Designing a nanobody against a TonB family protein

The target is a TonB family protein from Oxalobacteraceae, possibly a single domain of it: MFRHSSARKAALGFALACAMAGCAPLSGAQHDAGGVTQKALLDFNSCAKPMYPESDLRERHQGTVALDFKVGQDGKVTASKVQHSSGFAGLDEAARVALEKCSFKPALKDGQPVEAWTVVQYVWTLG

The starting nanobody, numbered sequentially along its chain like the target: QVQLQESGGGLVMTGGSLRLSCAVSGRTFSLSNMAWFRQAPGKEREFVSGMNLFDGSTYSADSVKDRFTISRDKTKNTVYLQMNSLKPEDTAVYYCAAGTRLSSVPSKDAKDLDYWGQGTQVTVSS

A model of the two together, with the target as the first chain:
């Protein structure tokens, strides 16, 4: 009885408050996280490679750090943090500081730049 | 998602030169390094030369560092291997490879490269 209202035939249009044809569909569309989402991508020509900290190099420290970067609509980093440590704070900080200076292609939602977090891993190795 | 296509292989006399090309297509923005490897019959695939796309630095195996030069044309998404002073020992199938791994020193290990071309034969005759 209840679910038999003609609003069901309103066919997904815009009309959130509109009981017109089409509004309800938008409930399905947004569920899918909508349009194509492309995550932010680092531009390798925009910054310098992280330098090995002298003390970590001397101690031959190695490891992989995962970094979270908040990338604005203009491709600039607005916040950064260590998501998963390499095991050495010096290595983590060196990678974070160097890579946060890089530009990124911003994340896209339905073809439009949006601010979003992205993860970048950096491998500290001596070869 | 990334495709690599080698070209430029062939037969060349000892002492000659050849330039290999690797056309890169697809989602190339995700790549952090490019490399050339080669494999002679009955041997393991070995590193030849590579480029860190982060800073443009290049690295070559000792056996070729004075004879082979890796370079790229960013506008064509193409990487080259200029091979000079070729020797019979350089006979192999040459592969272009690309990786997404960000690192302080690019790996010369084939298992760390994510994308591979189908290879191009280089034959150096006496």
């Amino acid at each position: 009885m209840f679910r038999h209202s003609s609003a069901r035939k309103a066919a997904l249009g815009f009309a959130l408050a509109c009981a017109m044809a089409g509004c309800a569909p938008l409930s399905g569309a947004q569920h899918d996280a909508g349009g194509v989402t492309q995550k932010a991508l680092l531009d390798f020509n925009s910054c310098a490679k992280p330098m090995y900290p002298e003390s970590d190099l001397r101690e031959r420290h190695q490891g992989t750090v995962a970094l979270d970067f908040k990338v604005g609509q203009d491709g600039k980093v607005t916040a950064s943090k260590v998501q998963h440590s390499s095991g050495f704070a010096g290595l983590d900080e060196a990678a974070r500081v160097a890579l946060e200076k890089c530009s990124f292609k911003p994340a896209l939602k339905d073809g439009q730049p949006v601010e979003a977090w992205t993860v970048v891993q950096y491998v500290w190795t001596l070869g | 998602q990334v495709q690599l296509q080698e070209s430029g292989g062939g037969l060349v006399m000892t002492g000659g030169s050849l330039r290999l090309s690797c056309a890169v297509s697809g989602r190339t923005f995700s790549l952090s390094n490019m490399a050339w490897f080669r494999q002679a019959p009955g041997k393991e695939r070995e590193f030849v030369s590579g480029m860190n796309l982060f800073d443009g630095s290049t690295y070559s195996a000792d056996s070729v560092k004075d004879r082979f030069t890796i370079s790229r044309d960013k506008t064509k998404n193409t990487v080259y291997l200029q091979m000079n002073s070729l020797k019979p020992e350089d006979t192999a199938v040459y592969y272009c490879a690309a990786g997404t791994r960000l690192s302080s020193v690019p790996s010369k290990d084939a298992k760390d490269l994510d994308y591979w071309g189908q290879g191009t034969q280089v034959t150096v005759s006496s």

All structures here, and all gains, losses and ties in binding, are computational estimates rather than measurements.

Step 1. The F54Y+L102Y+S103R variant was predicted to bind less well than the starting design, which remained the reference (the best design so far). In CDR2, the binder's F54 had nestled among target F44, C47, A48, K49, P50 and L99. Tyrosine kept only F44 and K49, and the neighbouring binder D55 lost its salt bridge to K49. In CDR3, Y102 added contacts with target L42, F44 and L99, while R103 lost the hydrogen bond from its backbone to target Y122. The largely nonpolar site around position 54 may accommodate a hydroxyl poorly, though no change was isolated.

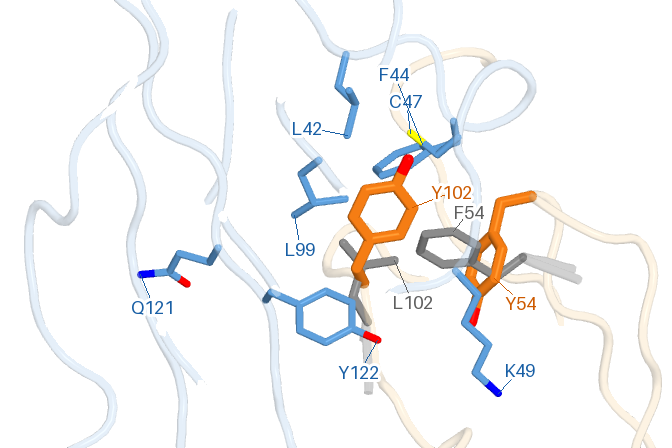
L102Y and F54Y near target L42, F44, K49, L99 and Y122, with old side chains in gray, new ones in orange and target residues in blue. In every panel, a dashed line is a polar contact in that particular model; a bond that most other predictions lack is treated as absent in the text.

Step 2. Relative to the reference, F54Y+Y59M+L102Y made the modelled interaction much weaker. The variant could not be placed reliably on the target, so its contacts offered no explanation. It repeated both tyrosine changes from step 1 and replaced the binder's Y59, a CDR2 residue that had only grazed target K49.

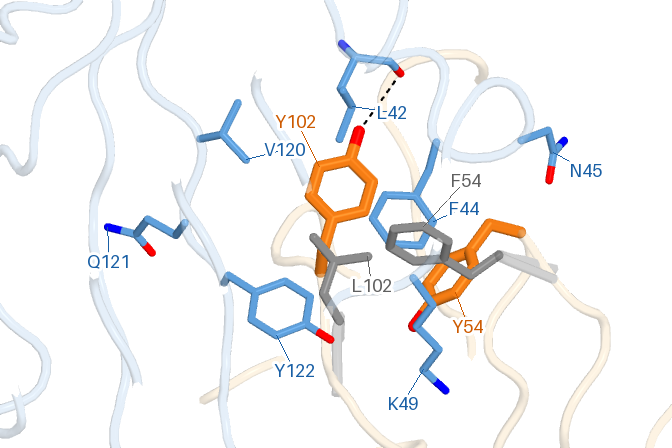
L102Y and F54Y with target L42, F44, K49 and Y122.

Step 3. With S32A+F54Y+R101V, affinity was expected to decrease. The binder's A32, in CDR1, made firmer contact with target F44 than serine had, whereas V101 in CDR3 lost most of the arginine's contact with target V123. Y54 formed a hydrogen bond to target Y122 but again gave up C47, A48, P50 and L99. One polar bond may have been poor compensation for that much packing.

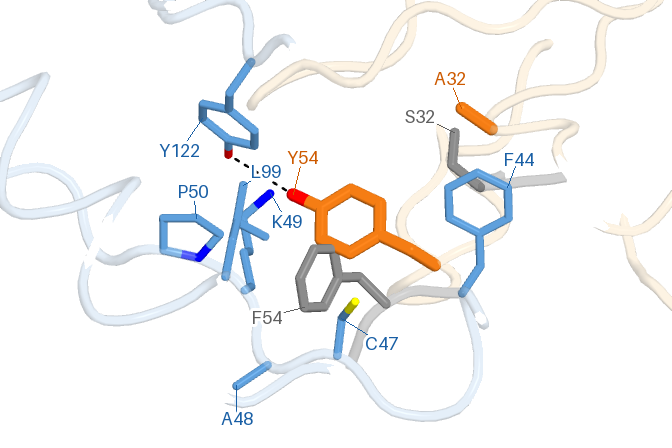
F54Y and S32A with target F44, C47, A48, K49, P50, L99 and Y122.

Step 4. Taking the reference as the baseline, L31N+R101P sharply lowered predicted affinity. The binder's L31 had lain at the fringe of target F44, and its R101 against target V123. No dependable arrangement of the new complex emerged. Proline restricts the backbone and might have distorted CDR3 just before the stretch that pairs with a target strand, but the asparagine could also have contributed.

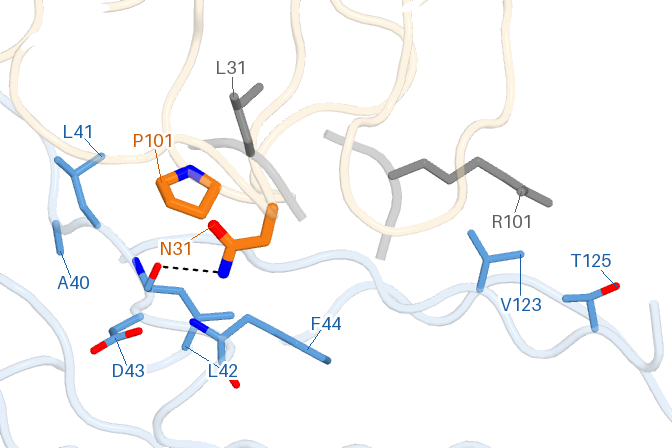
L31N and R101P with target L41, L42, D43, F44, V123 and T125.

Step 5. The F54W variant was predicted to bind better, and it became the reference. Tryptophan retained contact with target F44, A48, K49, P50 and L99, reached Y122, and made hydrogen bonds to the backbone of F44 and C47. Since this was the only change, the gain could be assigned to it. An indole offers a broad nonpolar face together with an NH donor, which probably suits a hydrophobic pocket edged with backbone carbonyls.

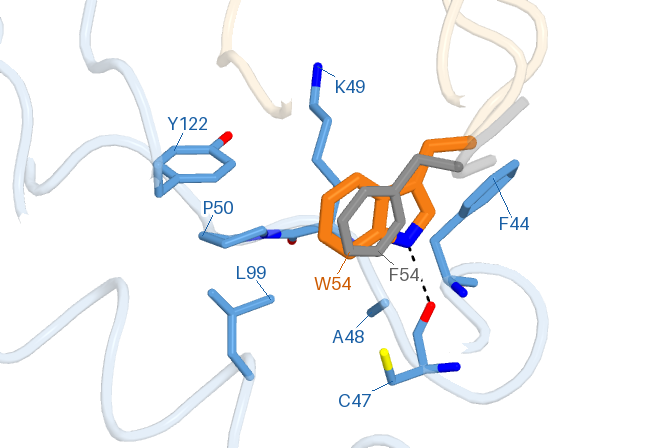
F54W with target F44, C47, A48, K49, P50, L99 and Y122.

Step 6. Compared with the reference, S30T left the modelled interaction about as strong, and it was not kept. Serine and threonine at this CDR1 position both had only marginal contact with target F44, so the extra methyl group apparently had little to engage.

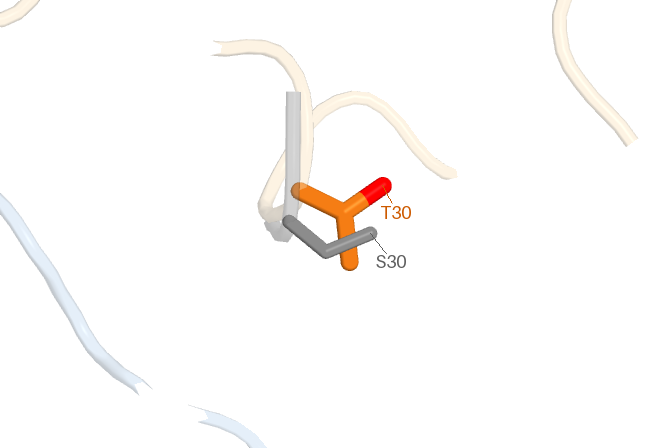
S30T, with no target residue close enough to be drawn.

Step 7. With L31Y, affinity was expected to fall, and the reference stood. Like leucine, the tyrosine merely brushed target F44. Elsewhere, the binder's R101 lost its contact with target V123. The bulky ring may have disturbed the neighbouring loops, but its own contacts did not explain the result.

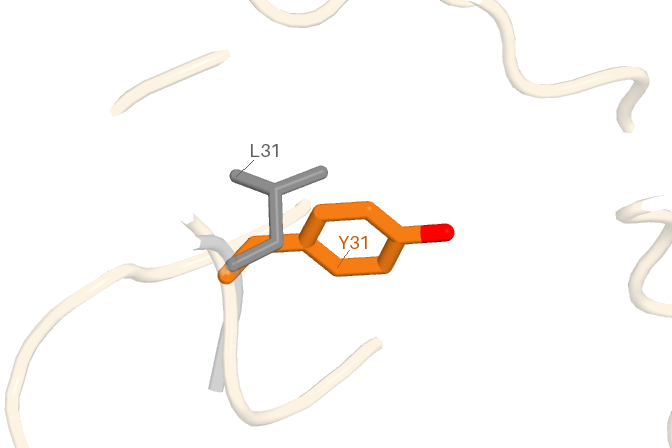
L31Y, with no target residue near enough to appear.

Step 8. Against the reference, D55N+V105T lowered predicted affinity. In CDR3, T105 touched target T125, L126 and G127 just as valine had. Neutral N55, however, lost the salt bridge to target K49, and the binder's W54 lost both hydrogen bonds to the target backbone. Binder L103 was not involved, as that position still held serine, which slipped off target V123. New contacts from binder R27, F29 and L102 did not make up the difference. The charge pair may help seat the tryptophan, although D55N was not tested alone.

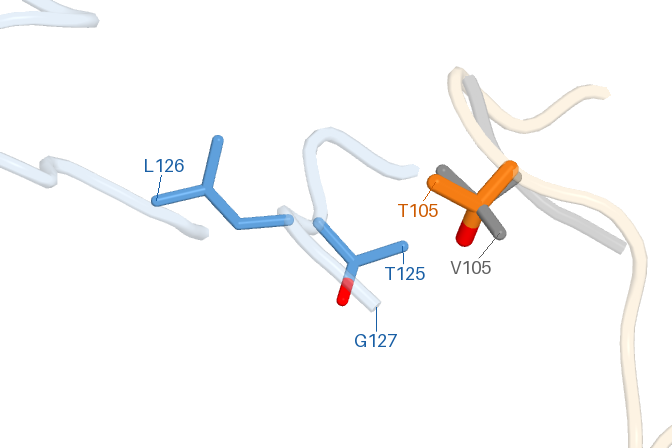
V105T with target T125, L126 and G127.

Step 9. The F29M+L102W variant was predicted to bind less well than the reference. In CDR1, the binder's F29 had rested on target L41, L42, D43 and K105, and methionine lost L42. W102 kept its backbone hydrogen bond with target V123 and extended to L42 and F44, while binder S32 and R101 lost their contacts with F44 and V123, respectively. As in step 1, a larger ring at 102 reached more of the target without an overall gain, perhaps because it crowded its neighbours.

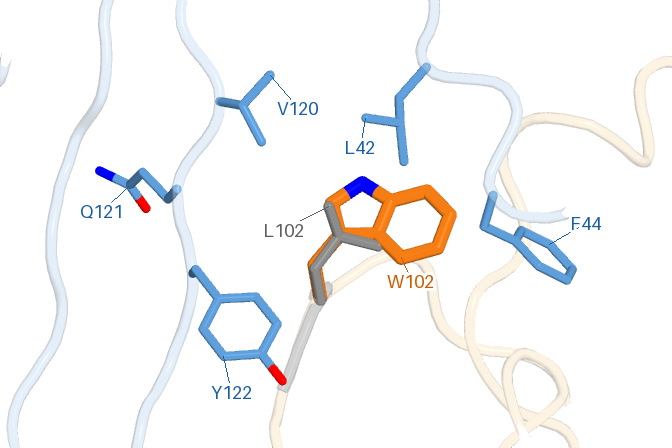
L102W with target L42, F44, V120, Q121 and Y122.

Step 10. Relative to the reference, F29Y+L31M+W54Y weakened the modelled interaction. The binder's Y29 lost target L42 and D43, and M31 stayed peripheral. Y54 hydrogen-bonded to target Y122 but surrendered the tryptophan's backbone hydrogen bonds and its packing against A48, P50 and L99. Binder L102 picked up target L99, yet the thinner contact at both aromatic positions probably mattered more.

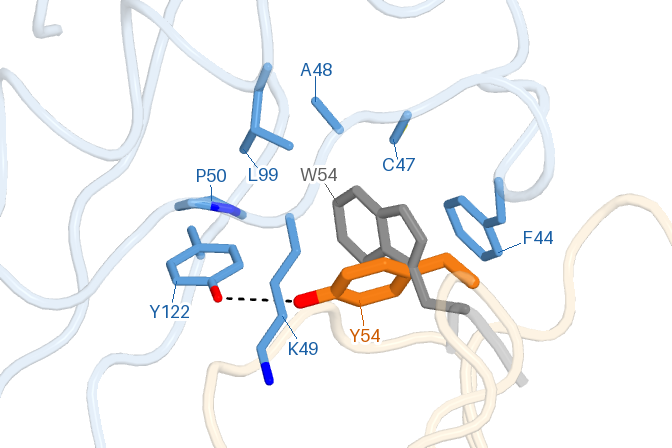
W54Y with target F44, C47, A48, K49, P50, L99 and Y122.

Step 11. With S30D+W54F+S103G, affinity was expected to drop steeply. The binder's D30 only skimmed target L41 and F44. F54 could not make the indole's hydrogen bonds and touched just F44, K49 and L99. G103 largely withdrew from target V123, and binder S104 lost its hydrogen bond to K49 and its packing against Y122. Undoing step 5 probably explained part of the loss, and a flexible glycine may also have loosened CDR3.

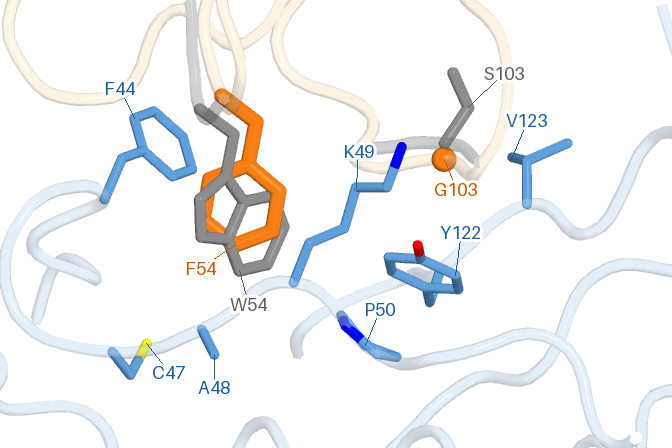
W54F and S103G with target F44, C47, A48, K49, P50, Y122 and V123.

Step 12. With the reference as the baseline, F29Y+W54G+S103A greatly lowered predicted affinity. The binder's position on the target was too uncertain for contacts to be read. Glycine removed the entire side chain that had filled the pocket beside target F44, making it the likeliest cause, although the changes facing target L41 and V123 could have added to the damage.

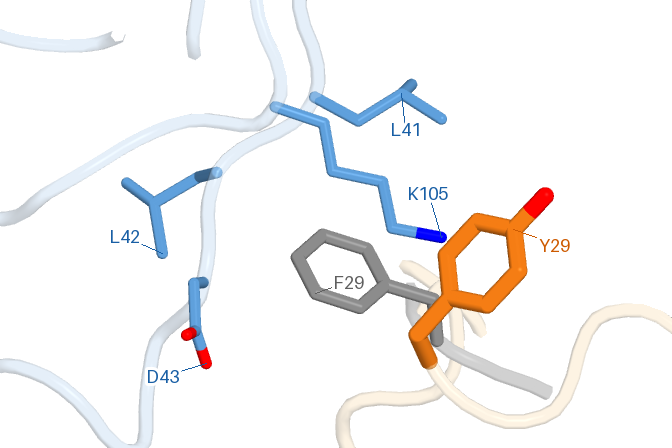
F29Y, with the variant laid onto the earlier design's pose, beside target L41, L42, D43 and K105.

Step 13. The R101T+S103L variant was predicted to bind better and became the new reference. The binder's T101 had little contact with target V123, while L103 lay against that valine as serine had. Binder K108 took over from V105 in touching target G127, and binder S104 lost a hydrogen bond to Y122. Leucine plausibly makes a better nonpolar partner for V123 than serine, arginine, glycine or alanine, but the contacts showed no obvious net gain and neither change was isolated.

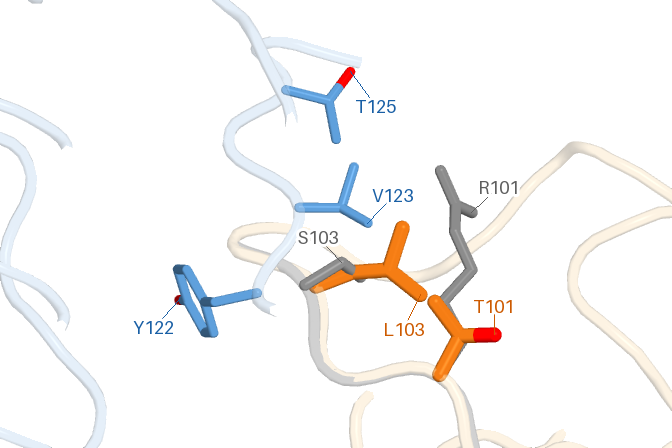
S103L and R101T with target Y122, V123 and T125.

Step 14. Relative to the reference, L31I+S32V+V105G strengthened the modelled interaction, and all three changes were carried forward. The binder's I31 remained at the margin of target F44, and V32 kept the contact that serine had made with that ring. G105 gave up target T125 and only just reached K49. Valine may complement F44 better, and glycine may let CDR3 turn more easily, but the contacts alone did not account for the improvement.

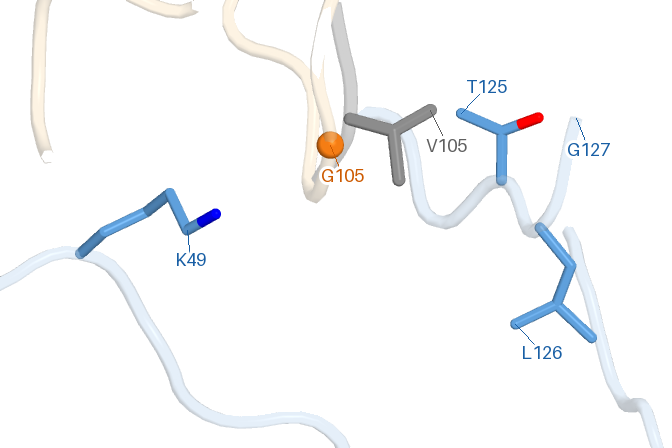
V105G with target K49, T125, L126 and G127.

Step 15. With F29G+L102F+S104A, affinity was expected to fall sharply, so the reference was retained. The binder's G29 lost target L41, L42, D43 and K105. A104 preserved most of the serine's contacts but, lacking a hydroxyl, lost the hydrogen bond to the backbone of target T125. F102 added target L42, F44 and V120, while binder W54 lost touch with Y122. The missing ring at 29 and hydroxyl at 104 probably outweighed the new packing.

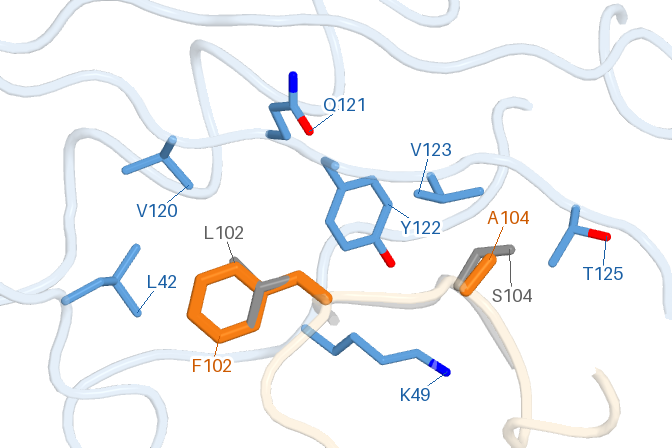
S104A and L102F with target L42, K49, V120, Q121, Y122, V123 and T125.

The best design overall came from step 14 and carried L31I+S32V+F54W+R101T+S103L+V105G. It had a confidently modelled interface and was predicted to bind far better than the start.

Its sequence: QVQLQESGGGLVMTGGSLRLSCAVSGRTFSIVNMAWFRQAPGKEREFVSGMNLWDGSTYSADSVKDRFTISRDKTKNTVYLQMNSLKPEDTAVYYCAAGTTLLSGPSKDAKDLDYWGQGTQVTVSS

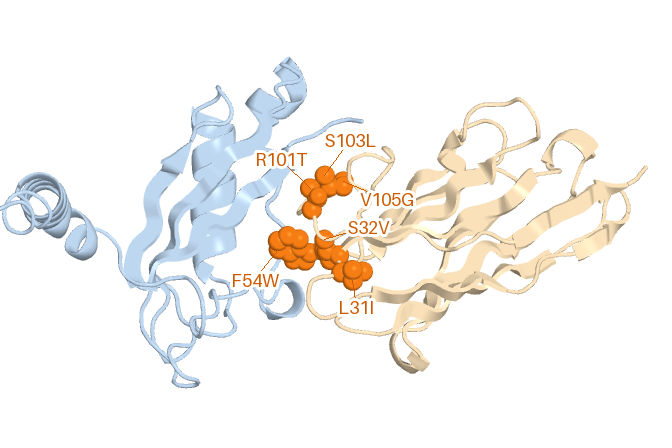
The whole final complex, with the target in pale blue, the binder in pale orange and side chains that differ from the start as orange spheres.

For this target, the predictions favor tryptophan at binder position 54, filling the pocket formed by target F44, A48, K49, P50, L99 and Y122 and hydrogen-bonding to its backbone. This was the only gain traced to a single change. Beside it, they favor an acidic D55 to pair with target K49. In CDR1, they favor F29 over target L41 to D43 and K105, with a compact nonpolar residue such as V32 against target F44.

In CDR3, the predictions favor keeping the backbone pairing of binder L102 and S104 with target V123, a leucine at 103 against that valine, and the S104 hydroxyl for the backbone of target T125. Binder positions 101 and 105 did not need large side chains, and position 30 accepted threonine as readily as serine.

The predictions argue against tyrosine or glycine at binder position 54, tyrosine at 31, replacing F29, neutralizing D55, aromatic rings at 102 and proline at 101. Apart from L31Y, these changes were seen only in combinations, so each warning is an inference.